User: The target is the THUMP domain of Aeromonas salmonicida ribosomal RNA large subunit methyltransferase K/L: IGYKACLWSRFASRIVLVLSEFQMNDDLDLYLGAHTIPWEEHFSGTSTIAVDFTGTNPAIRNTQYGALKIKDAIVDRFTKRGHVRPDVDKKAPDIRIMAHLGKGKANITLDL

The starting nanobody is: EVQLVESGGGLVQPGRSLTLSCAASGFDFRDHYMTWYRQAPGKQRELVAFIEDDNPKYADSVKGRFTISRDNAKNSIYLQMNSLRPEDTALYYCAALKDDIGFITPETFYWGQGTQVTVSS

Folding the sequences together gives this model.
């Protein structure tokens, strides 16, 4: 699982872990795509998180709304699996999740 | 061999109800999200509903009218469609997605052949 998600970034200053890429038309697709990621294998629920969401889509007009949907999927997965759910810390999170929406696809990465 | 077999489609009048069924075999049913997609002529295939275990989620366009359910003992899912509208006319696909797949493309699903639902006078 971890091996297939590890990709080099050409931005030289950091390495990001690509967790998922999927076609999405609306927030249901976004939730499904995010919920299928085995978050509990990448970090502990005792970590704090922040979700950065960029890009636009007619169905996701608000980046805060997109970020909220991803955060909900993360929290729901931890809770469903019986783990402590991660708290949000927008300023100094232990784990930063980056999501980009473009051309009908969502790309979700973890900043290492 | 993986199989997903949809049934229950048909021609119905607006405002009426229809129940779709999907019987699955050839994979570990409990380890998969079970989904319903639909595709109207000339449109992209769209996710209608999915269920993991007993936790259903719905597209806004069908919320309150459609109900997805899952019977793990029968390796089956169902879609109860109430208050049907002409815009619900589509080929409805049952599809399965492993619950920790991460990367999602059309090739990561197991797909049924689809069952036609037509809502018209």
């Amino acid at each position: 699982i971890g091996y297939k998600a590890c990709l080099w970034s050409r931005f030289a200053s950091r390495i990001v872990l690509v967790l998922s890429e999927f076609q999405m038309n609306d927030d249901l697709d976004l939730y499904l795509g995010a919920h299928t990621i085995p978050w509990e294998e990448h970090f502990s629920g005792t970590s704090t998180i922040a979700v950065d969401f960029t890009g636009t889509n007619p169905a996701i007009r608000n980046t805060q709304y997109g970020a909220l949907k991803i955060k909900d999927a993360i929290v729901d997965r931890f809770t469903k699996r019986g783990h402590v759910r991660p708290d949000v810390d927008k300023k100094a999170p232990d784990i930063r999740i980056m999501a980009h929406l473009g051309k009908g696809k969502a790309n979700i990465t973890l900043d290492l | 061999e993986v199989q997903l077999v949809e049934s229950g489609g048909g021609l119905v009048q607006p405002g009426r109800s229809l129940t779709l069924s999907c019987a699955a075999s050839g994979f570990d049913f409990r380890d998969h999200y079970m989904t319903w997609y639909r595709q109207a002529p000339g449109k992209q295939r769209e996710l209608v509903a999915f269920i993991e275990d007993d936790n259903p989620k719905y597209a806004d366009s069908v919320k309150g009218r459609f109900t997805i359910s899952r019977d793990n003992a029968k390796n089956s899912i169902y879609l109860q469609m109430n208050s049907l509208r002409p815009e619900d006319t589509a080929l409805y696909y049952c599809a399965a997605l492993k619950d920790d797949i991460g990367f999602i493309t059309p090739e990561t699903f197991y797909w049924g052949q689809g069952t036609q639902v037509t809502v018209s006078s």

Where do they meet?

Model: With each chain numbered sequentially, binder Tyr33, Leu47 and Phe50 cover the target helix spanning Leu28 to Thr36. Binder acidic residues face target Lys80 and Arg81, while the CDR3 loop follows the target strand around Glu21. All structures and outcomes here are computed, not measured.

User: Binder Ile101 grazes target Lys4 and Thr36. Would I regret ordering I101T?

Model: No, predicted binding improves, making this the running best. Thr101 hydrogen-bonds through its backbone to target Thr36. A more polar residue may help the loop settle there.

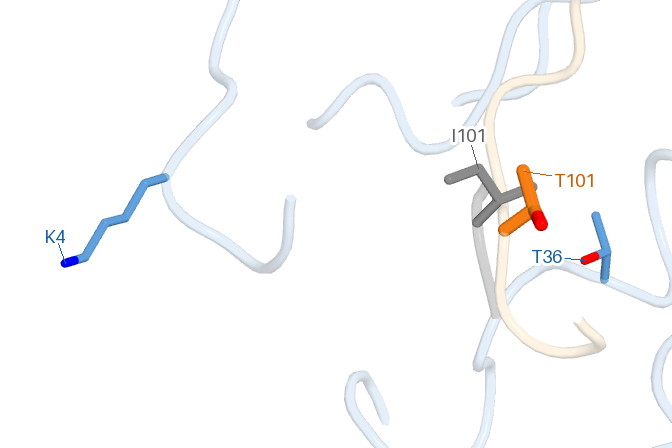
I101T is shown with target Lys4 and Thr36, with the old side chain gray, the new one orange and target residues blue. Only one of the repeated predictions is pictured each time, with dashes for its possible hydrogen bonds; the text counts only contacts that most of the models share.

User: Binder Glu52 brushes target His35 and Lys80, and binder Ala59 skims target Asp26 and Leu28. Is E52S+A59W stronger than the running best?

Model: No, it is predicted to be equivalent and is set aside. Trp59 hydrogen-bonds to target Asp26, but several contacts with target Thr36 disappear, possibly cancelling the gain.

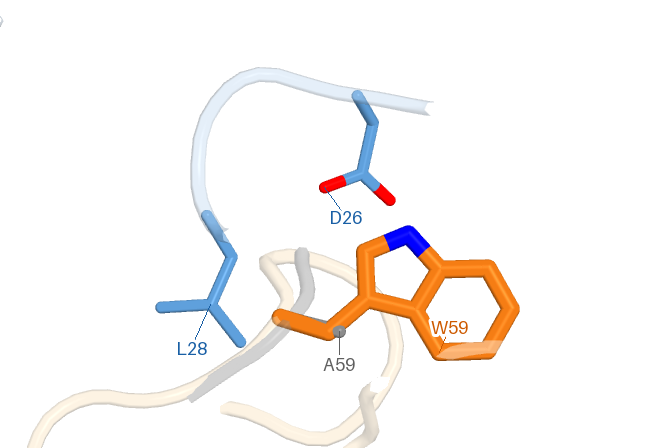
A59W is shown with target Asp26 and Leu28.

User: Binder Asp53 forms a salt bridge with target Lys80, while binder Lys98 hardly reaches target Thr36. What would you anticipate from D53W+K98N?

Model: A decline in predicted binding. Trp53 rests against target Lys80 and Arg81, and Asn98 finds no steady partner. Losing a charge pair may hurt, though neither change is tested alone.

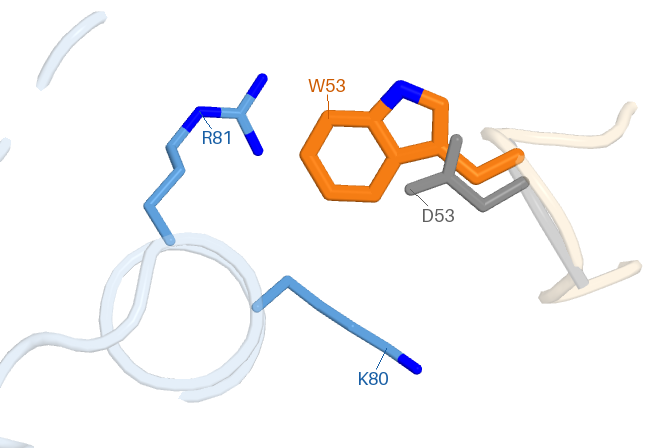
D53W is shown with target Lys80 and Arg81.

User: Binder Asp99 bonds to target Thr36, Arg77 and Arg81; binder Phe103 lies along target Val18 through Glu21. Does D99T+F103N make a better or worse binder?

Model: Neither; modelled binding stays comparable. Thr99 keeps the backbone bonds without the salt bridge to target Arg81. Asn103 hydrogen-bonds to target Ser20 and Glu21, perhaps compensating for the lost ring.

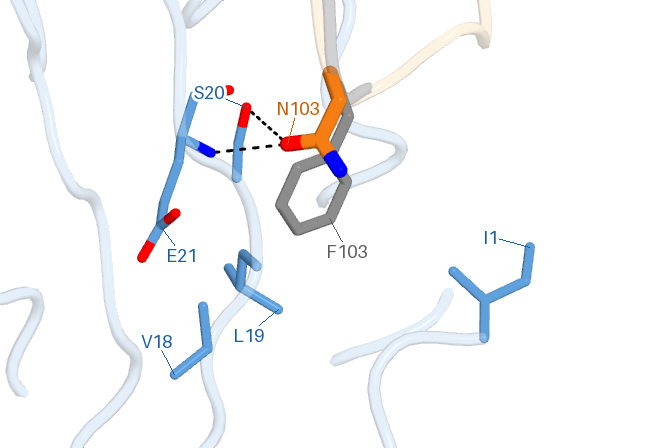
F103N is shown with target Val18, Leu19, Ser20 and Glu21.

User: Binder Lys57 leans on target Tyr31, and binder Ile104 on target Phe22 and Thr36. Should K57F+I104L bind less well?

Model: Yes, weaker binding is expected. Phe57 adds contact with target Leu28, and Leu104 trades target Thr36 for Leu32 and Gly33. Hydrogen bonds to target Thr36 also vanish, which may outweigh the new hydrophobic contacts.

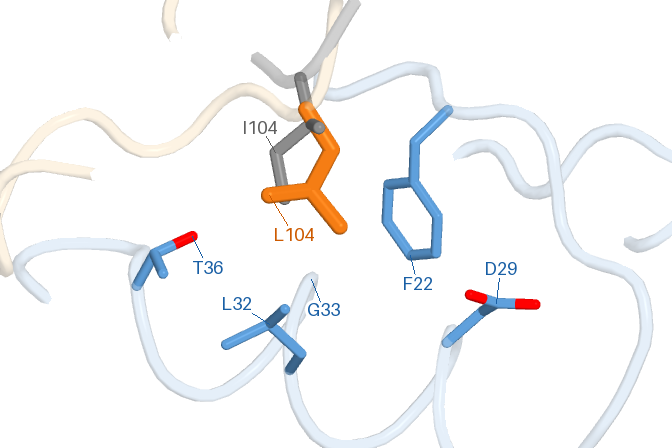
I104L is shown with target Phe22, Leu32, Gly33 and Thr36.

User: Binder Lys57 still meets target Tyr31, and binder Asp100 only grazes target Thr36 and Arg77. Would K57R+D100N strengthen the grip?

Model: Yes, slightly, in the predictions, and both changes carry forward. Arg57 hydrogen-bonds to target Tyr31 and pairs with target Asp76. Asn100 bonds to target Thr36 and Arg77 and touches target Pro38. Either set of contacts could account for the gain.

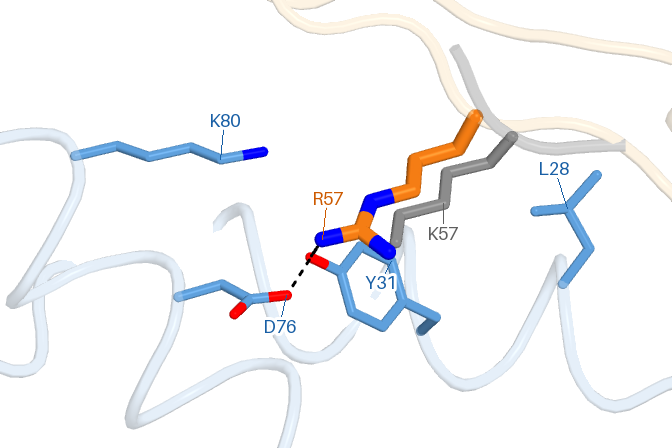
K57R is shown with target Tyr31 and Asp76.

User: Binder Ile104 sits against target Phe22 and pairs backbones with target Glu21. Would I regret I104F?

Model: Probably; computed binding worsens. Phe104 keeps those contacts and reaches target Gly33, but binder Asn100 loses contacts with target Thr36 and Pro38. The ring may shift this version of the loop.

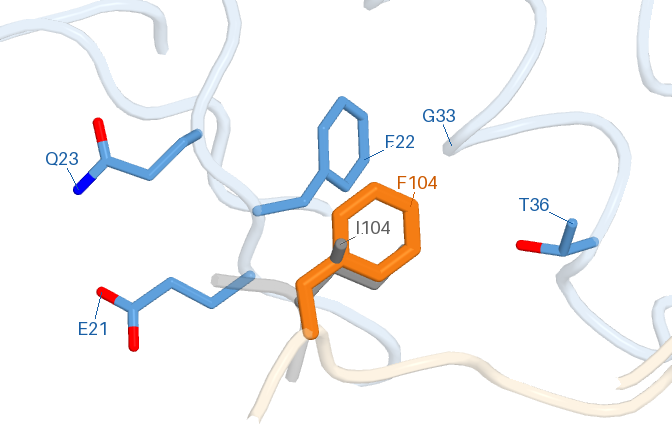
I104F is shown with target Glu21, Phe22 and Gly33.

User: Binder Arg57 engages target Tyr31 and Asp76. Is R57I a stronger binder?

Model: No, it is modelled as equivalent, so arginine stays. Ile57 gives up the polar bonds and nestles against target Leu28 and Tyr31, suggesting that the salt bridge is replaceable.

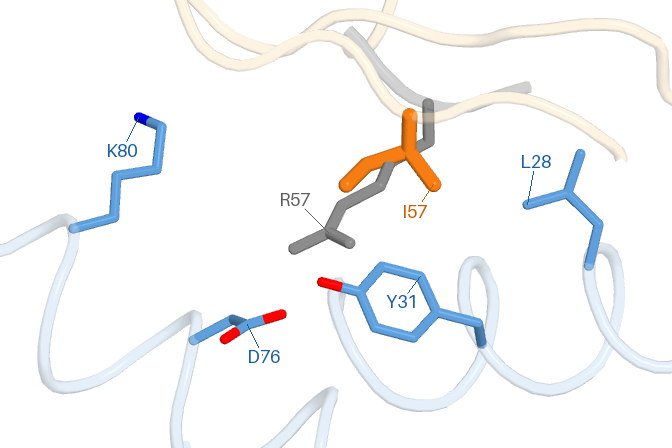
R57I is shown with target Leu28, Tyr31 and Asp76.

User: Binder Ala59 makes faint contact with target Leu28. What do you anticipate from A59V?

Model: A predicted decline. Val59 presses against target Asp26 and Leu28, while binder Leu47 loses target Leu32. Size alone is an unlikely cause, since tryptophan is tolerated alongside E52S; branching near the backbone may matter.

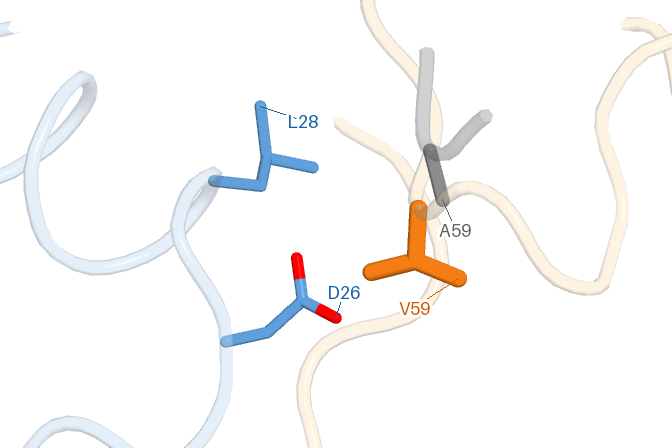
A59V is shown with target Asp26 and Leu28.

User: Binder Glu52 now touches target His35 and pairs with target Arg81; binder Tyr58 skims target Leu28. Is E52N+Y58L better or worse?

Model: Neither; predicted binding is comparable. Asn52 hydrogen-bonds to target Lys80, perhaps standing in for the salt bridge, and Leu58 remains peripheral.

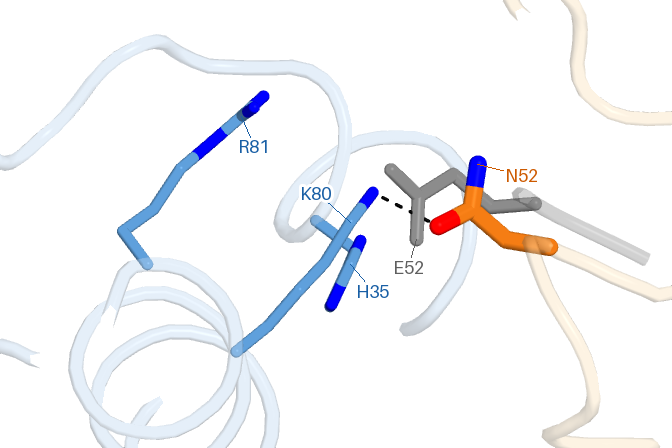
E52N is shown with target His35, Lys80 and Arg81.

User: Binder Arg57 bonds to target Tyr31 and Asp76, and binder Phe103 covers target Val18, Ser20 and Glu21. Would you expect R57K+F103H to bind less well?

Model: No, comparable binding is expected. Lys57 retains only packing against target Tyr31, and His103 against target Glu21. A new salt bridge between binder Asp54 and target Lys80 may compensate.

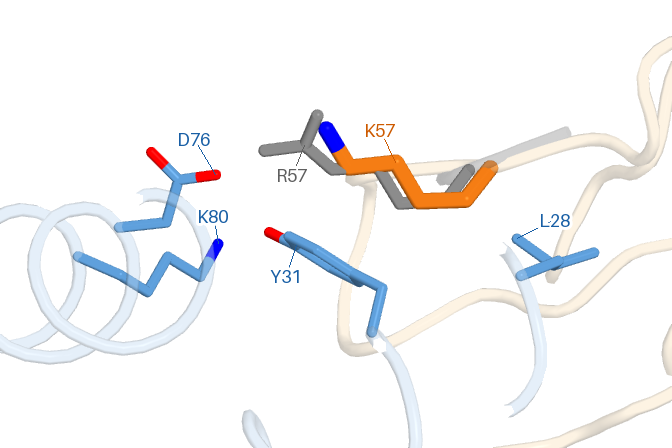
R57K is shown with target Tyr31 and Asp76.

User: Binder Asp99 pairs with target Arg77 and Arg81, while binder Asn100 contacts target Thr36, Pro38 and Arg77. Would D99R+N100D tighten the grip?

Model: No, modelled binding stays roughly level. Arg99 sits near the like charge of target Arg81, but Asp100 takes over the salt bridge to target Arg77. That and new backbone bonds to target Tyr3 may offset the repulsion.

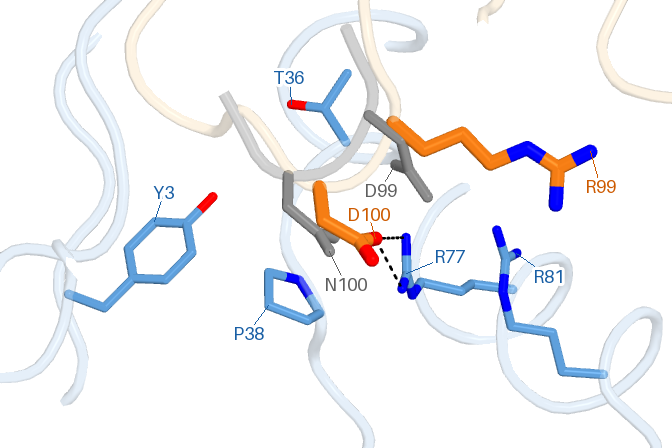
D99R+N100D is shown with target Tyr3, Thr36, Arg77 and Arg81.

User: Binder Thr101 now only brushes target Thr36, and binder Gly102 bonds through its backbone to target Ser20 and Glu21. Is T101K+G102N an order I'd regret?

Model: No, predicted binding improves, and this becomes the running best. Lys101 pairs backbones with target Thr36. Asn102 keeps glycine's bonds and adds one to the backbone of target Leu19. The loop may be better anchored, though this round cannot separate the changes.

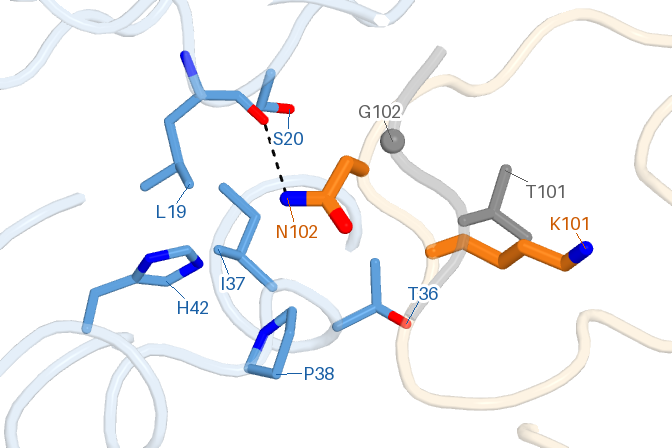
T101K+G102N is shown with target Leu19, Ser20 and Thr36.

User: Binder Asn102 bonds to target Leu19, Ser20 and Glu21. Is N102F stronger than the running best?

Model: No, it is predicted to be far weaker. Phe102 contacts target Ala5 and Val18 but loses the bonds to target Leu19 and Ser20, and binder packing against target Leu32 and His35 diminishes. A bulky ring lacking the amide's hydrogen bonding probably unseats the loop.

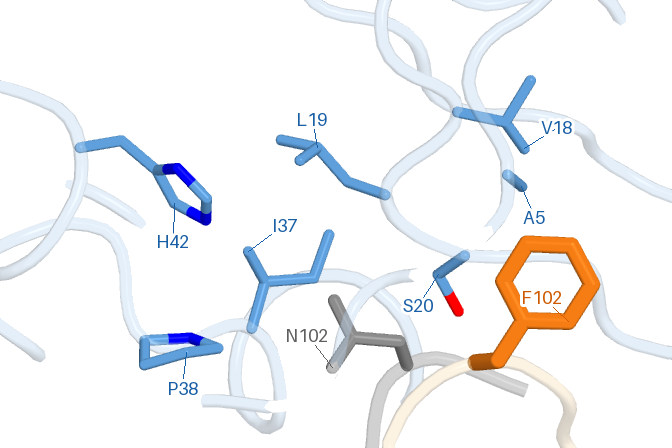
N102F is shown with target Ala5, Val18, Leu19 and Ser20.

User: Binder Asp99 pairs with target Arg77 and Arg81; binder Ile104 contacts target Glu21 through Gln23, plus Thr36. Does D99T+I104F make a better or worse binder?

Model: Neither, by prediction. Thr99 loses both salt bridges, while Phe104 keeps the strand contacts and swaps target Thr36 for Gly33. The contacts don't explain why I104F is tolerated here but not earlier.

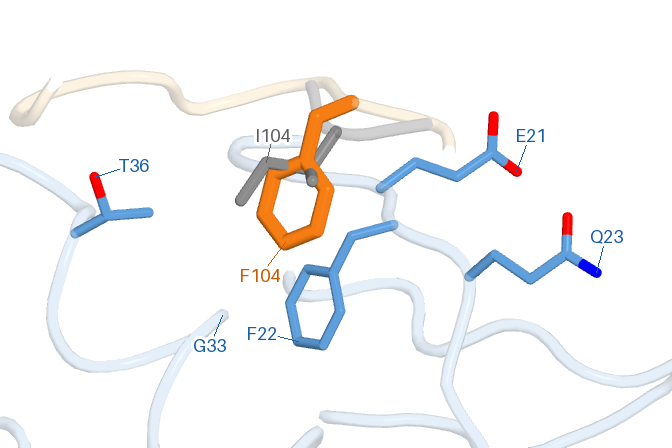
I104F is shown with target Phe22, Gly33 and Thr36.

User: Binder Lys101 pairs backbones with target Thr36. Should K101S bind less well?

Model: No, similar binding is expected, so lysine stays. Ser101 also bonds to target Thr36 through its backbone, suggesting that lysine's length and charge matter little.

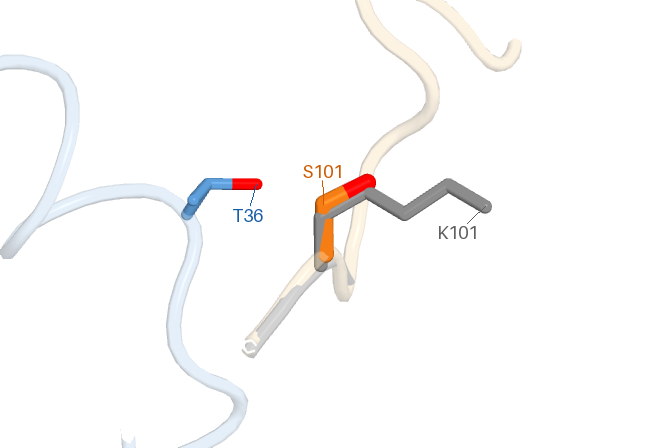
K101S is shown with target Thr36.

User: Which design is best overall?

Model: Relative to the start, it is K57R+D100N+I101K+G102N: EVQLVESGGGLVQPGRSLTLSCAASGFDFRDHYMTWYRQAPGKQRELVAFIEDDNPRYADSVKGRFTISRDNAKNSIYLQMNSLRPEDTALYYCAALKDNKNFITPETFYWGQGTQVTVSS

Its predicted binding is far better than the starting design's, with moderate confidence in the interface.

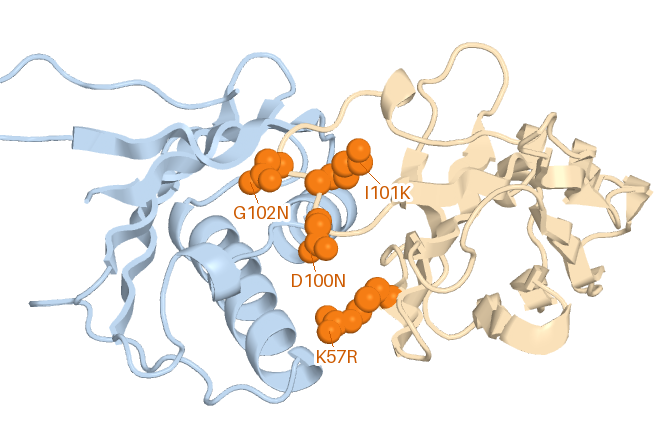
The final complex shows the target in pale blue and the binder in pale orange, with changed side chains as orange spheres.

User: What does this target want from a binder?

Model: The predictions favor a CDR3 that hydrogen-bonds both to the target's Leu19 to Gln23 strand and to its Thr36. In the binder, that suggests a polar residue at 101, asparagine at 102 and isoleucine at 104, against target Phe22. Binder Tyr33, Leu47 and Phe50 supply hydrophobic cover around target Leu32, though no round varies them.

Acidic or polar binder residues at 52, 53, 99 and 100 suit target Arg77, Lys80 and Arg81, with room to trade salt bridges. Binder position 57 accepts arginine or isoleucine against target Tyr31, and 103 tolerates polar replacements in paired changes.

The predictions disfavor phenylalanine at binder position 102 most strongly, along with valine at 59 and the pairs D53W+K98N and K57F+I104L. Phenylalanine at 104 is a risk. Added hydrophobic contact seems a poor trade when it costs the loop its hydrogen bonds.